# Minibinder mutants against 2,3-dihydroxy-2,3-dihydro-p-cumate dehydrogenase

The target is 2,3-dihydroxy-2,3-dihydro-p-cumate dehydrogenase from Pseudomonadota.

Target sequence: MAAIFAGQTALVTGAATGIGRATALALATEGARVWINHRGQHQLAERVVEQITANGGDACAIEADVSDPAAVAAMFETIEAHGPLELLVNNAGVILEKPFLETSEADWTMVLGVDLAGVYRCCRHALAQMQPRRSGAIVNVSSDLGFLGREQYVAYCTAKAGVIGLTRSLAREFAADGIRINGVAPGPIATTMVSAEHMSDEWMAKELAIPMARLGTPEEVAAAIVFLLSPQASYFTGQLLGPNGGSWMGA

Starting binder sequence: QPKKYTVDEILEIFGEQNQRVEVNEDGKVIVRVSENINPKLLERIKKLAEDQPDYEIVFIPDDEE

Structure prediction before any mutation:
């Protein structure tokens, strides 16, 4: 079968674990050359590269804290030196669970710096090169919590809601350039820690109080991201898909 | 009976919590803990580390940029 992304280069931020890793693996399986961005997780990122190359794919690890403008600029300079970037997945993020009245200015700045400003920054660099070529696709990873909210998650929910607005505004602005910008809003997704029974029964019951009554997998989210990046999604821009087990239902 | 993890799984668990993590030249697992970490989360990951006696897991402040 023809490889969907043959000859295209992708960047996945936060790609050493979880949804980012699953997305990088799926893109590589479909023929993309994949840059595996991470922050201080070099050994994990290299394991992703090794898995891709063992299966005949092409990948490189690259360290950049997306909250650092200079680090992001250097990352994009490196990628651009190796060819045009066609696909961007903004997945890097941090979560903060803290009572709002205990959420310091530093907490707030940290979460928004990674989860919102990092998305803005990577989009700015990618679109600066995609626009003249009239070619590219972007998927931003938001959250069902960006629509729903959740107590003690104010900074996180704010950033993820901001990503929705960013996605919609960029989609409108760059549609005439042939560039599509979409997002995903995942629900509760299985992690190695959760599968290891290190979370309380009460926490698990709360997460499973969704229509499908199970956690999703990183691969289930990655499937939506790959679709939105693919030519099969040619009429999708400004849209958020919800691989969330029914936790949030929106248009 | 606590589950024993491979070194790859240990790195993945701590990496999934957005901590900088590596195995150093001495074979120690170094976890750089954010100053802003949720105290309950920190307690959980330290408890997980106590259940892995085959590894030396060291938690240090994440003061490096």
């Amino acid at each position: 079968m023809a490889a969907i992304f043959a000859g295209q280069t992708a960047l996945v931020t936060g790609a050493a674990t979880g949804i980012g890793r699953a997305t990088a693996l799926a893109l590589a399986t479909e023929g993309a050359r994949v840059w595996i961005n991470h922050r201080g997780q070099h050994q994990l990122a290299e394991r992703v590269v090794e898995q891709i190359t063992a299966n005949g794919g092409d990948a490189c690890a690259i360290e950049a804290d997306v909250s650092d403008p200079a680090a992001v600029a250097a990352m994009f300079e490196t990628i651009e030196a190796h060819g045009p970037l066609e696909l961007l997945v903004n997945n890097a993020g941090v979560i903060l669970e803290k009572p709002f009245l205990e959420t310091s200015e530093a907490d707030w700045t940290m979460v928004l710096g990674v989860d919102l400003a990092g998305v803005y920054r990577c989009c700015r660099h990618a679109l600066a090169q995609m626009q003249p070529r009239r070619s590219g696709a972007i998927v931003n990873v938001s959250s069902d919590l960006g629509f729903l909210g959740r107590e003690q998650y104010v900074a996180y929910c704010t950033a993820k809601a901001g990503v929705i607005g960013l996605t919609r505004s960029l989609a409108r602005e760059f549609a005439a350039d042939g560039i599509r910008i979409n997002g995903v809003a995942p629900g509760p997704i299985a992690t190695t820690m959760v599968s290891a029974e290190h979370m309380s029964d009460e926490w698990m019951a709360k997460e499973l109080a969704i229509p499908m009554a199970r956690l999703g997998t990183p691969e289930e989210v990655a499937a939506a991201i790959v679709f939105l990046l693919s030519p099969q999604a040619s009429y999708f821009t400004g849209q958020l898909l919800g691989p969330n087990g029914g936790s949030w239902m929106g248009a | 009976q606590p589950k024993k993890y491979t070194v790859d799984e240990i790195l993945e668990i701590f990496g999934e919590q957005n901590q900088r993590v590596e195995v150093n030249e001495d074979g120690k697992v170094i976890v750089r803990v954010s100053e802003n970490i949720n105290p309950k989360l920190l307690e959980r990951i330290k408890k997980l580390a106590e259940d892995q006696p085959d590894y030396e897991i060291v938690f240090i402040p994440d003061d490096e940029e």

All structures and outcomes here are computed rather than measured, so they are plausible but unconfirmed predictions.

## Along the target's R39 loop and Q43

The first mutant carries R20->P. The binder's R20, in a loop, rests against the target's R39 and G40, bringing two positive charges close together. The mutation is predicted to be tolerated, and the starting design remains the baseline. Proline touches the same residues, and removing the charge repulsion brings no evident benefit here.

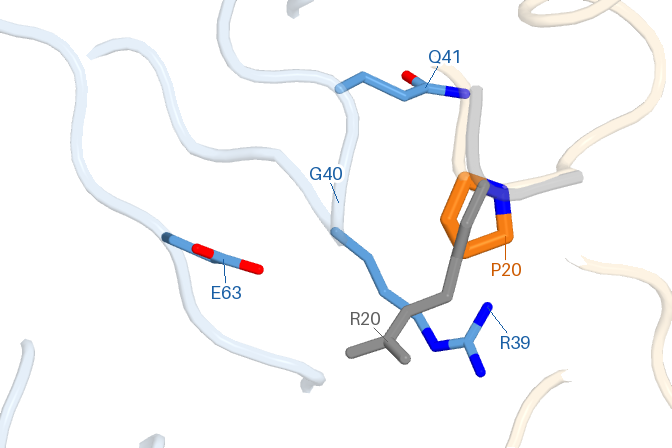
R20->P, with the old side chain in gray, the new one in orange and the target's R39, G40, Q41 and E63 in blue. The close-ups each come from a single predicted structure, whose polar contacts are dashed; some don't hold up in repeat predictions, and the text doesn't count them.

V23->N alters the binder's first strand, where the backbone of V23 hydrogen-bonds to the target's Q43. Predicted affinity decreases, and the mutant has no reliable placement on the target. Asparagine favors strands less than valine does, which may unsettle that backbone.

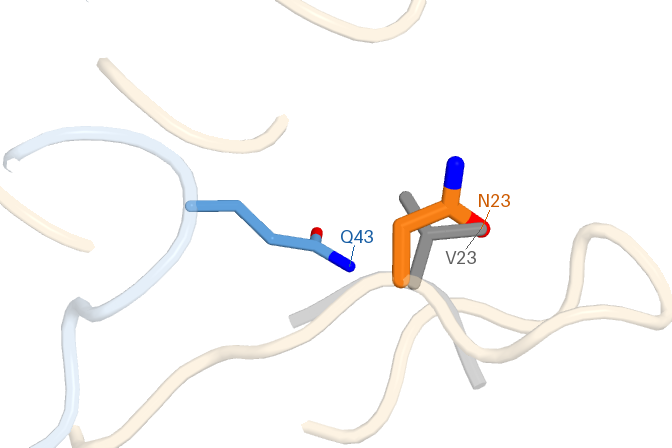
V23->N beside the target's Q43.

Q19->T changes a binder loop residue whose backbone hydrogen-bonds to the target's Q41. This mutant underperforms the baseline in silico, and its bound position is uncertain. Threonine branches close to the backbone and may distort the loop.

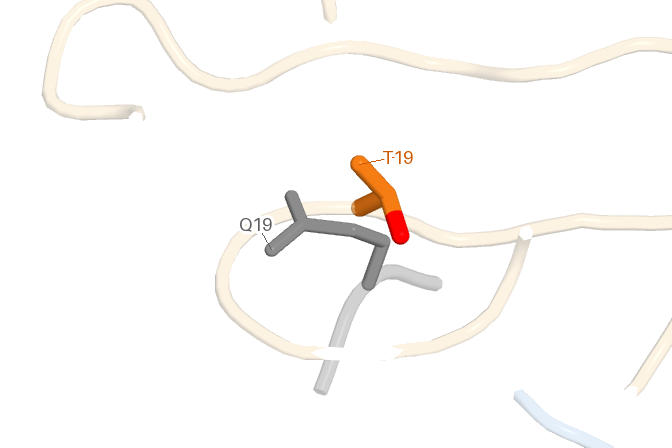
Q19->T, with no target residue near enough to draw.

## The target's T192 and M193

In the binder's first helix, I13->Y replaces a side chain lying against the target's T192 and M193. Computed binding is essentially unchanged, so I13 stays. Tyrosine meets the target's V194 and S195 instead. The binder's K3 and Y5 gain polar contacts with the target's E197, and Y5 shifts from the target's A196 to V194. Meanwhile, the binder's E12 loses its hydrogen bond to the target's T192, and its E16 leaves the target's T17. Gains and losses probably cancel.

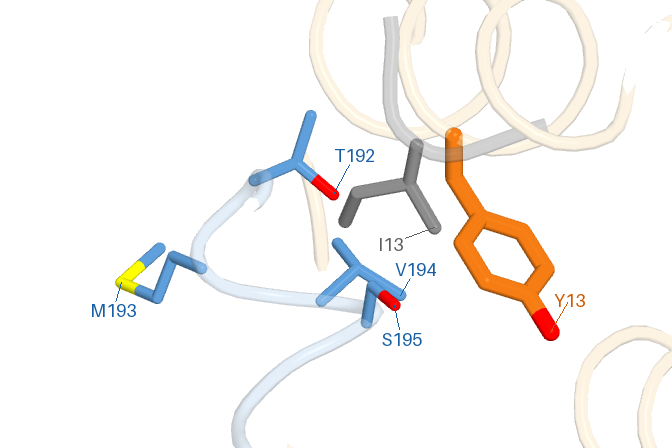
I13->Y among the target's T192, M193, V194 and S195.

E16->Q neutralizes a glutamate on the same helix that nestles against the target's T17, T191 and T192 and hydrogen-bonds to both the backbone and side chain of T192. The mutation is predicted to be damaging, and no dependable complex emerges. A neutral amide probably accepts those hydrogen bonds less well than a carboxylate.

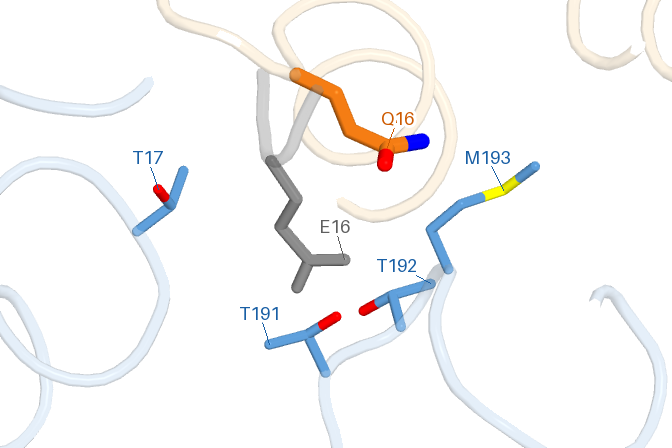
E16->Q near the target's T17, T191, T192 and M193.

## Around the target's R39 and Q43

D62->E lengthens a binder loop residue that forms a salt bridge with the target's R39. Predicted affinity holds steady, and the baseline keeps D62. Glutamate preserves the bridge, suggesting that either acid can reach.

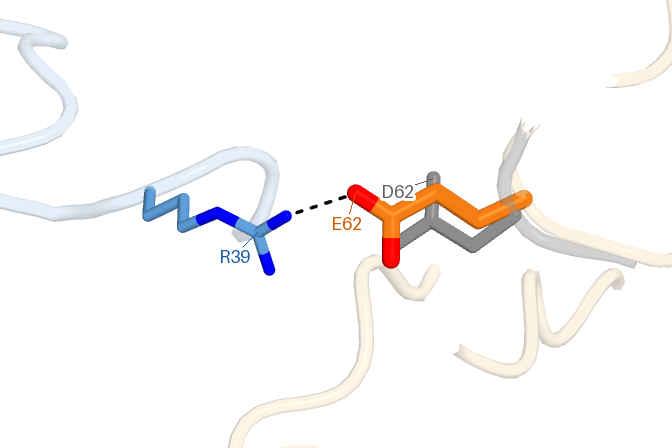
D62->E beside the target's R39.

V23->R puts a long, charged side chain on the binder strand position whose backbone bonds to the target's Q43. Computed binding goes down, with no trustworthy docking. As asparagine also falls short, valine's compact, nonpolar shape may support the strand.

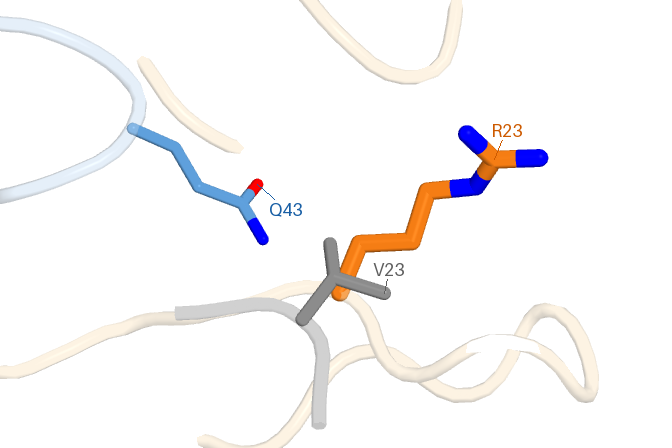
V23->R next to the target's Q43.

R20->E reverses the charge of the binder residue lying on the target's R39 and G40. The mutant underperforms in silico and cannot be placed with confidence. The original contacts do not explain this, since an acid might pair with R39, though repulsion from the target's nearby E63 is a possibility.

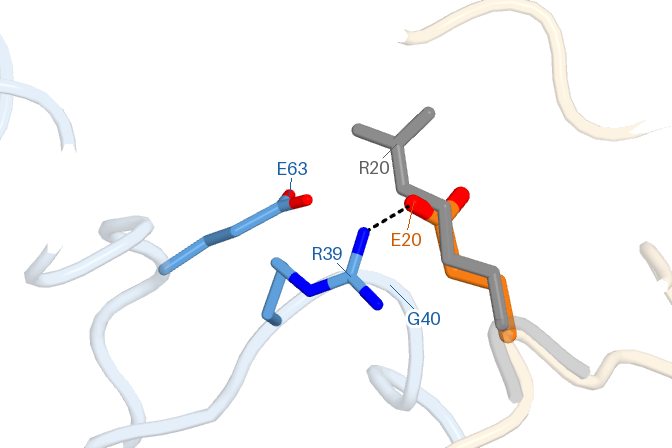
R20->E with the target's R39, G40 and E63.

## The target's E97 and H198 loops

N38->S shortens a binder loop residue that hydrogen-bonds to the backbone of the target's E97. Predicted affinity increases, and this mutant becomes the baseline. Serine keeps the bond and also fits against E97. Elsewhere, the binder's N36 gains a hydrogen bond to the target's D107, and its R44 meets the target's M193. The smaller side chain may let this region settle closer.

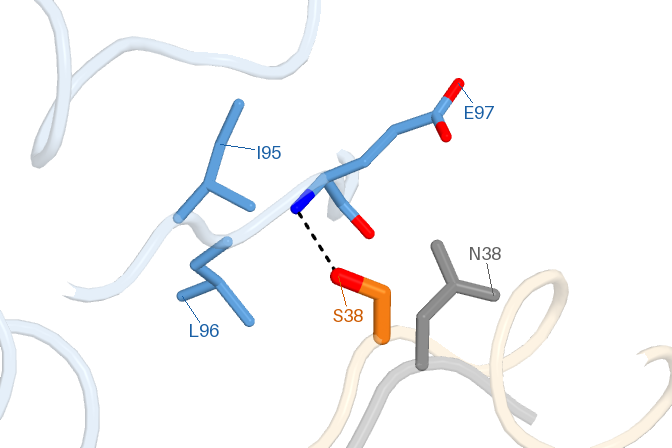
N38->S by the target's I95, L96 and E97.

Y5->T removes a ring near the binder's N-terminus that, in this baseline, leans on the target's H198 and hydrogen-bonds to it. Computed binding goes down sharply, leaving no well-defined complex. Threonine is probably too short to cover the surface that tyrosine reaches.

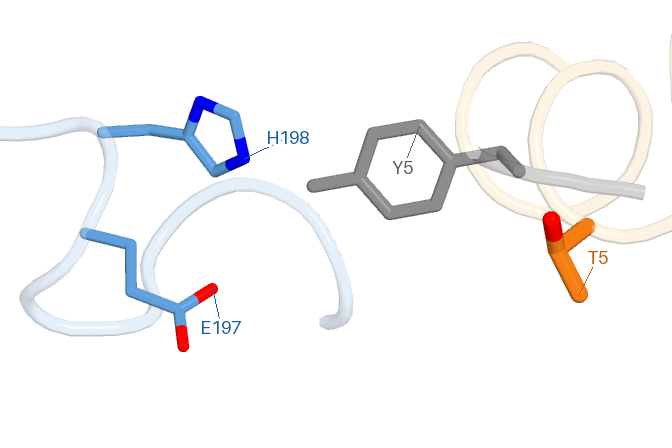
Y5->T laid onto the baseline's pose, with the target's E197 and H198.

## The target's G40 and Q41

V21->E introduces an acid into the binder's first strand, where V21 makes a backbone-to-backbone hydrogen bond with the target's G40. The mutation is predicted to be severely damaging, and the binding mode becomes uncertain. Glutamate may destabilize the strand or bring charge into a poorly hydrated spot.

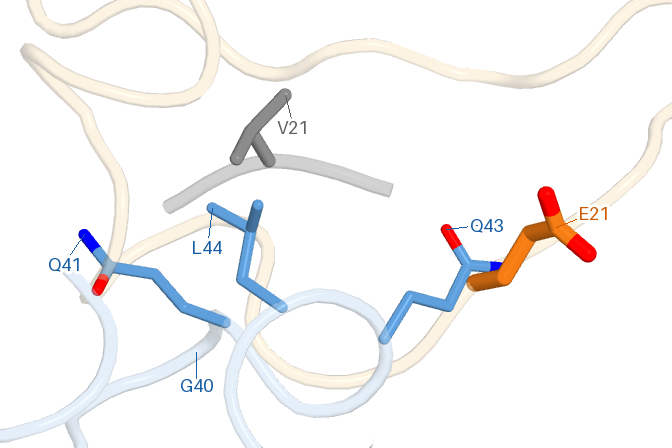
V21->E overlaid on the baseline's pose, near the target's G40, Q41, Q43 and L44.

R20->P is now made in the binder carrying S38, where R20 still contacts the target's G40 and like-charged R39. The mutant outperforms the baseline in silico and replaces it. Proline retains both contacts, removes the repulsion and may stiffen the loop. The contacts do not show why it helps here but is neutral in the starting design.

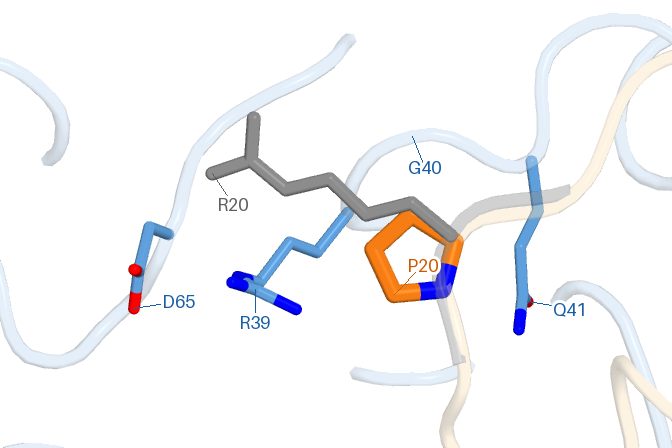
R20->P with the target's R39, G40, Q41 and D65.

Q19->M changes the adjacent binder residue, which bonds through its backbone to the target's Q41. Predicted affinity increases greatly, and M19 joins P20 and S38 in the baseline. The backbone bond persists, while the binder's Y5 loses its hydrogen bond to the target's H198, so the contacts leave the gain unexplained. Given the threonine result, an unbranched, nonpolar side chain may suit this loop.

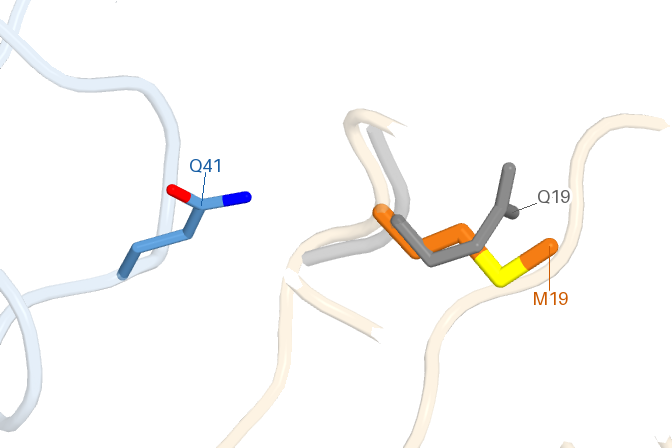
Q19->M beside the target's Q41.

## The target's threonine cluster and R39 loop

E16->L puts a nonpolar residue where the binder's glutamate touches the target's T17, T191 and T192, hydrogen-bonding to the T192 side chain and the backbones of T192 and M193. Computed binding goes down steeply, and no convincing bound arrangement remains. Leucine's side chain cannot make these bonds, which, together with the glutamine result, suggests that the site needs a carboxylate.

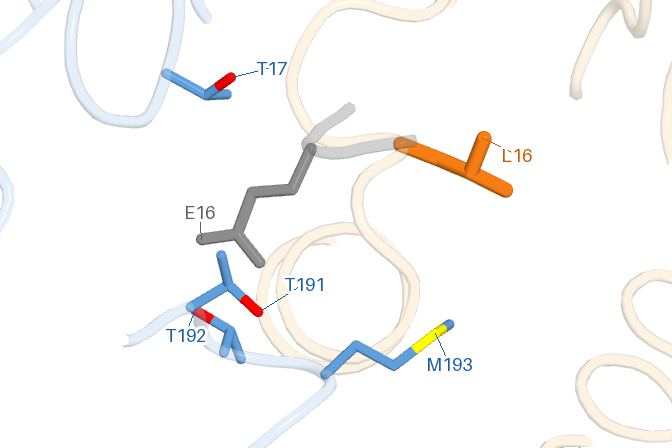
E16->L superimposed on the baseline's pose, among the target's T17, T191, T192 and M193.

P20->D exchanges the binder's proline, seated on the target's R39 and G40, for a short acid. The mutant underperforms by a wide margin in silico, and its placement is unresolved. Lost rigidity may contribute, but glutamate's result also suggests that negative charge fits poorly here.

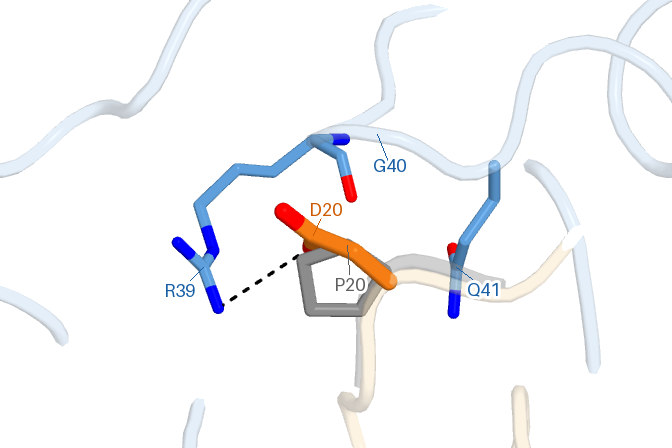
P20->D near the target's R39, G40 and Q41.

## The whole interface

The best design carries Q19->M + R20->P + N38->S. It far outperforms the starting design in silico, and its interface is predicted with confidence.

Final binder sequence: QPKKYTVDEILEIFGEQNMPVEVNEDGKVIVRVSENISPKLLERIKKLAEDQPDYEIVFIPDDEE

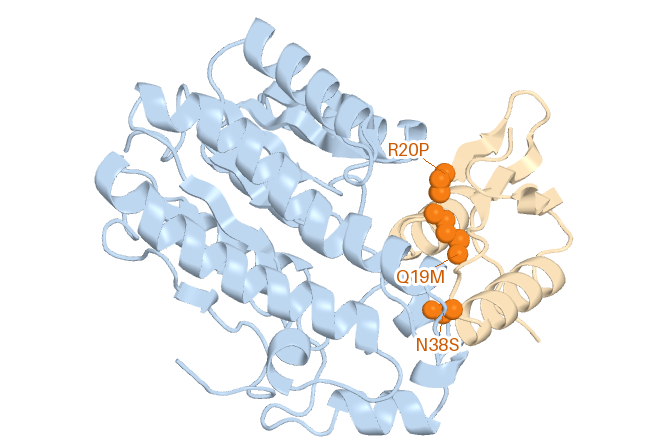
The final complex, with the target in pale blue, the binder in pale orange and side chains that differ from the start as orange spheres.

The predictions favor a binder whose first helix presents glutamate at 16 to the target's T192 and M193, supported by salt bridges from the binder's D8 and E12 to the target's R47 and R21, respectively. The following loop and strand hold the target's R39, G40, Q41 and Q43 largely through binder backbone hydrogen bonds, yet their side chains matter: methionine is favored at 19, proline at 20 (alongside S38), and valine at 21 and 23.

Elsewhere, modelled binding benefits from a small serine at binder position 38, against the target's E97, and a large tyrosine at 5, whose hydrogen bond to the target's H198 appears dispensable. In the starting binder, position 13 accepts isoleucine or tyrosine, and 62 accepts either acid opposite the target's R39.

The predictions argue against neutralizing the binder's E16, or placing threonine at 5 or 19, asparagine or arginine at 23, or an acid at 20 or 21, despite the positive charge of the target's nearby R39.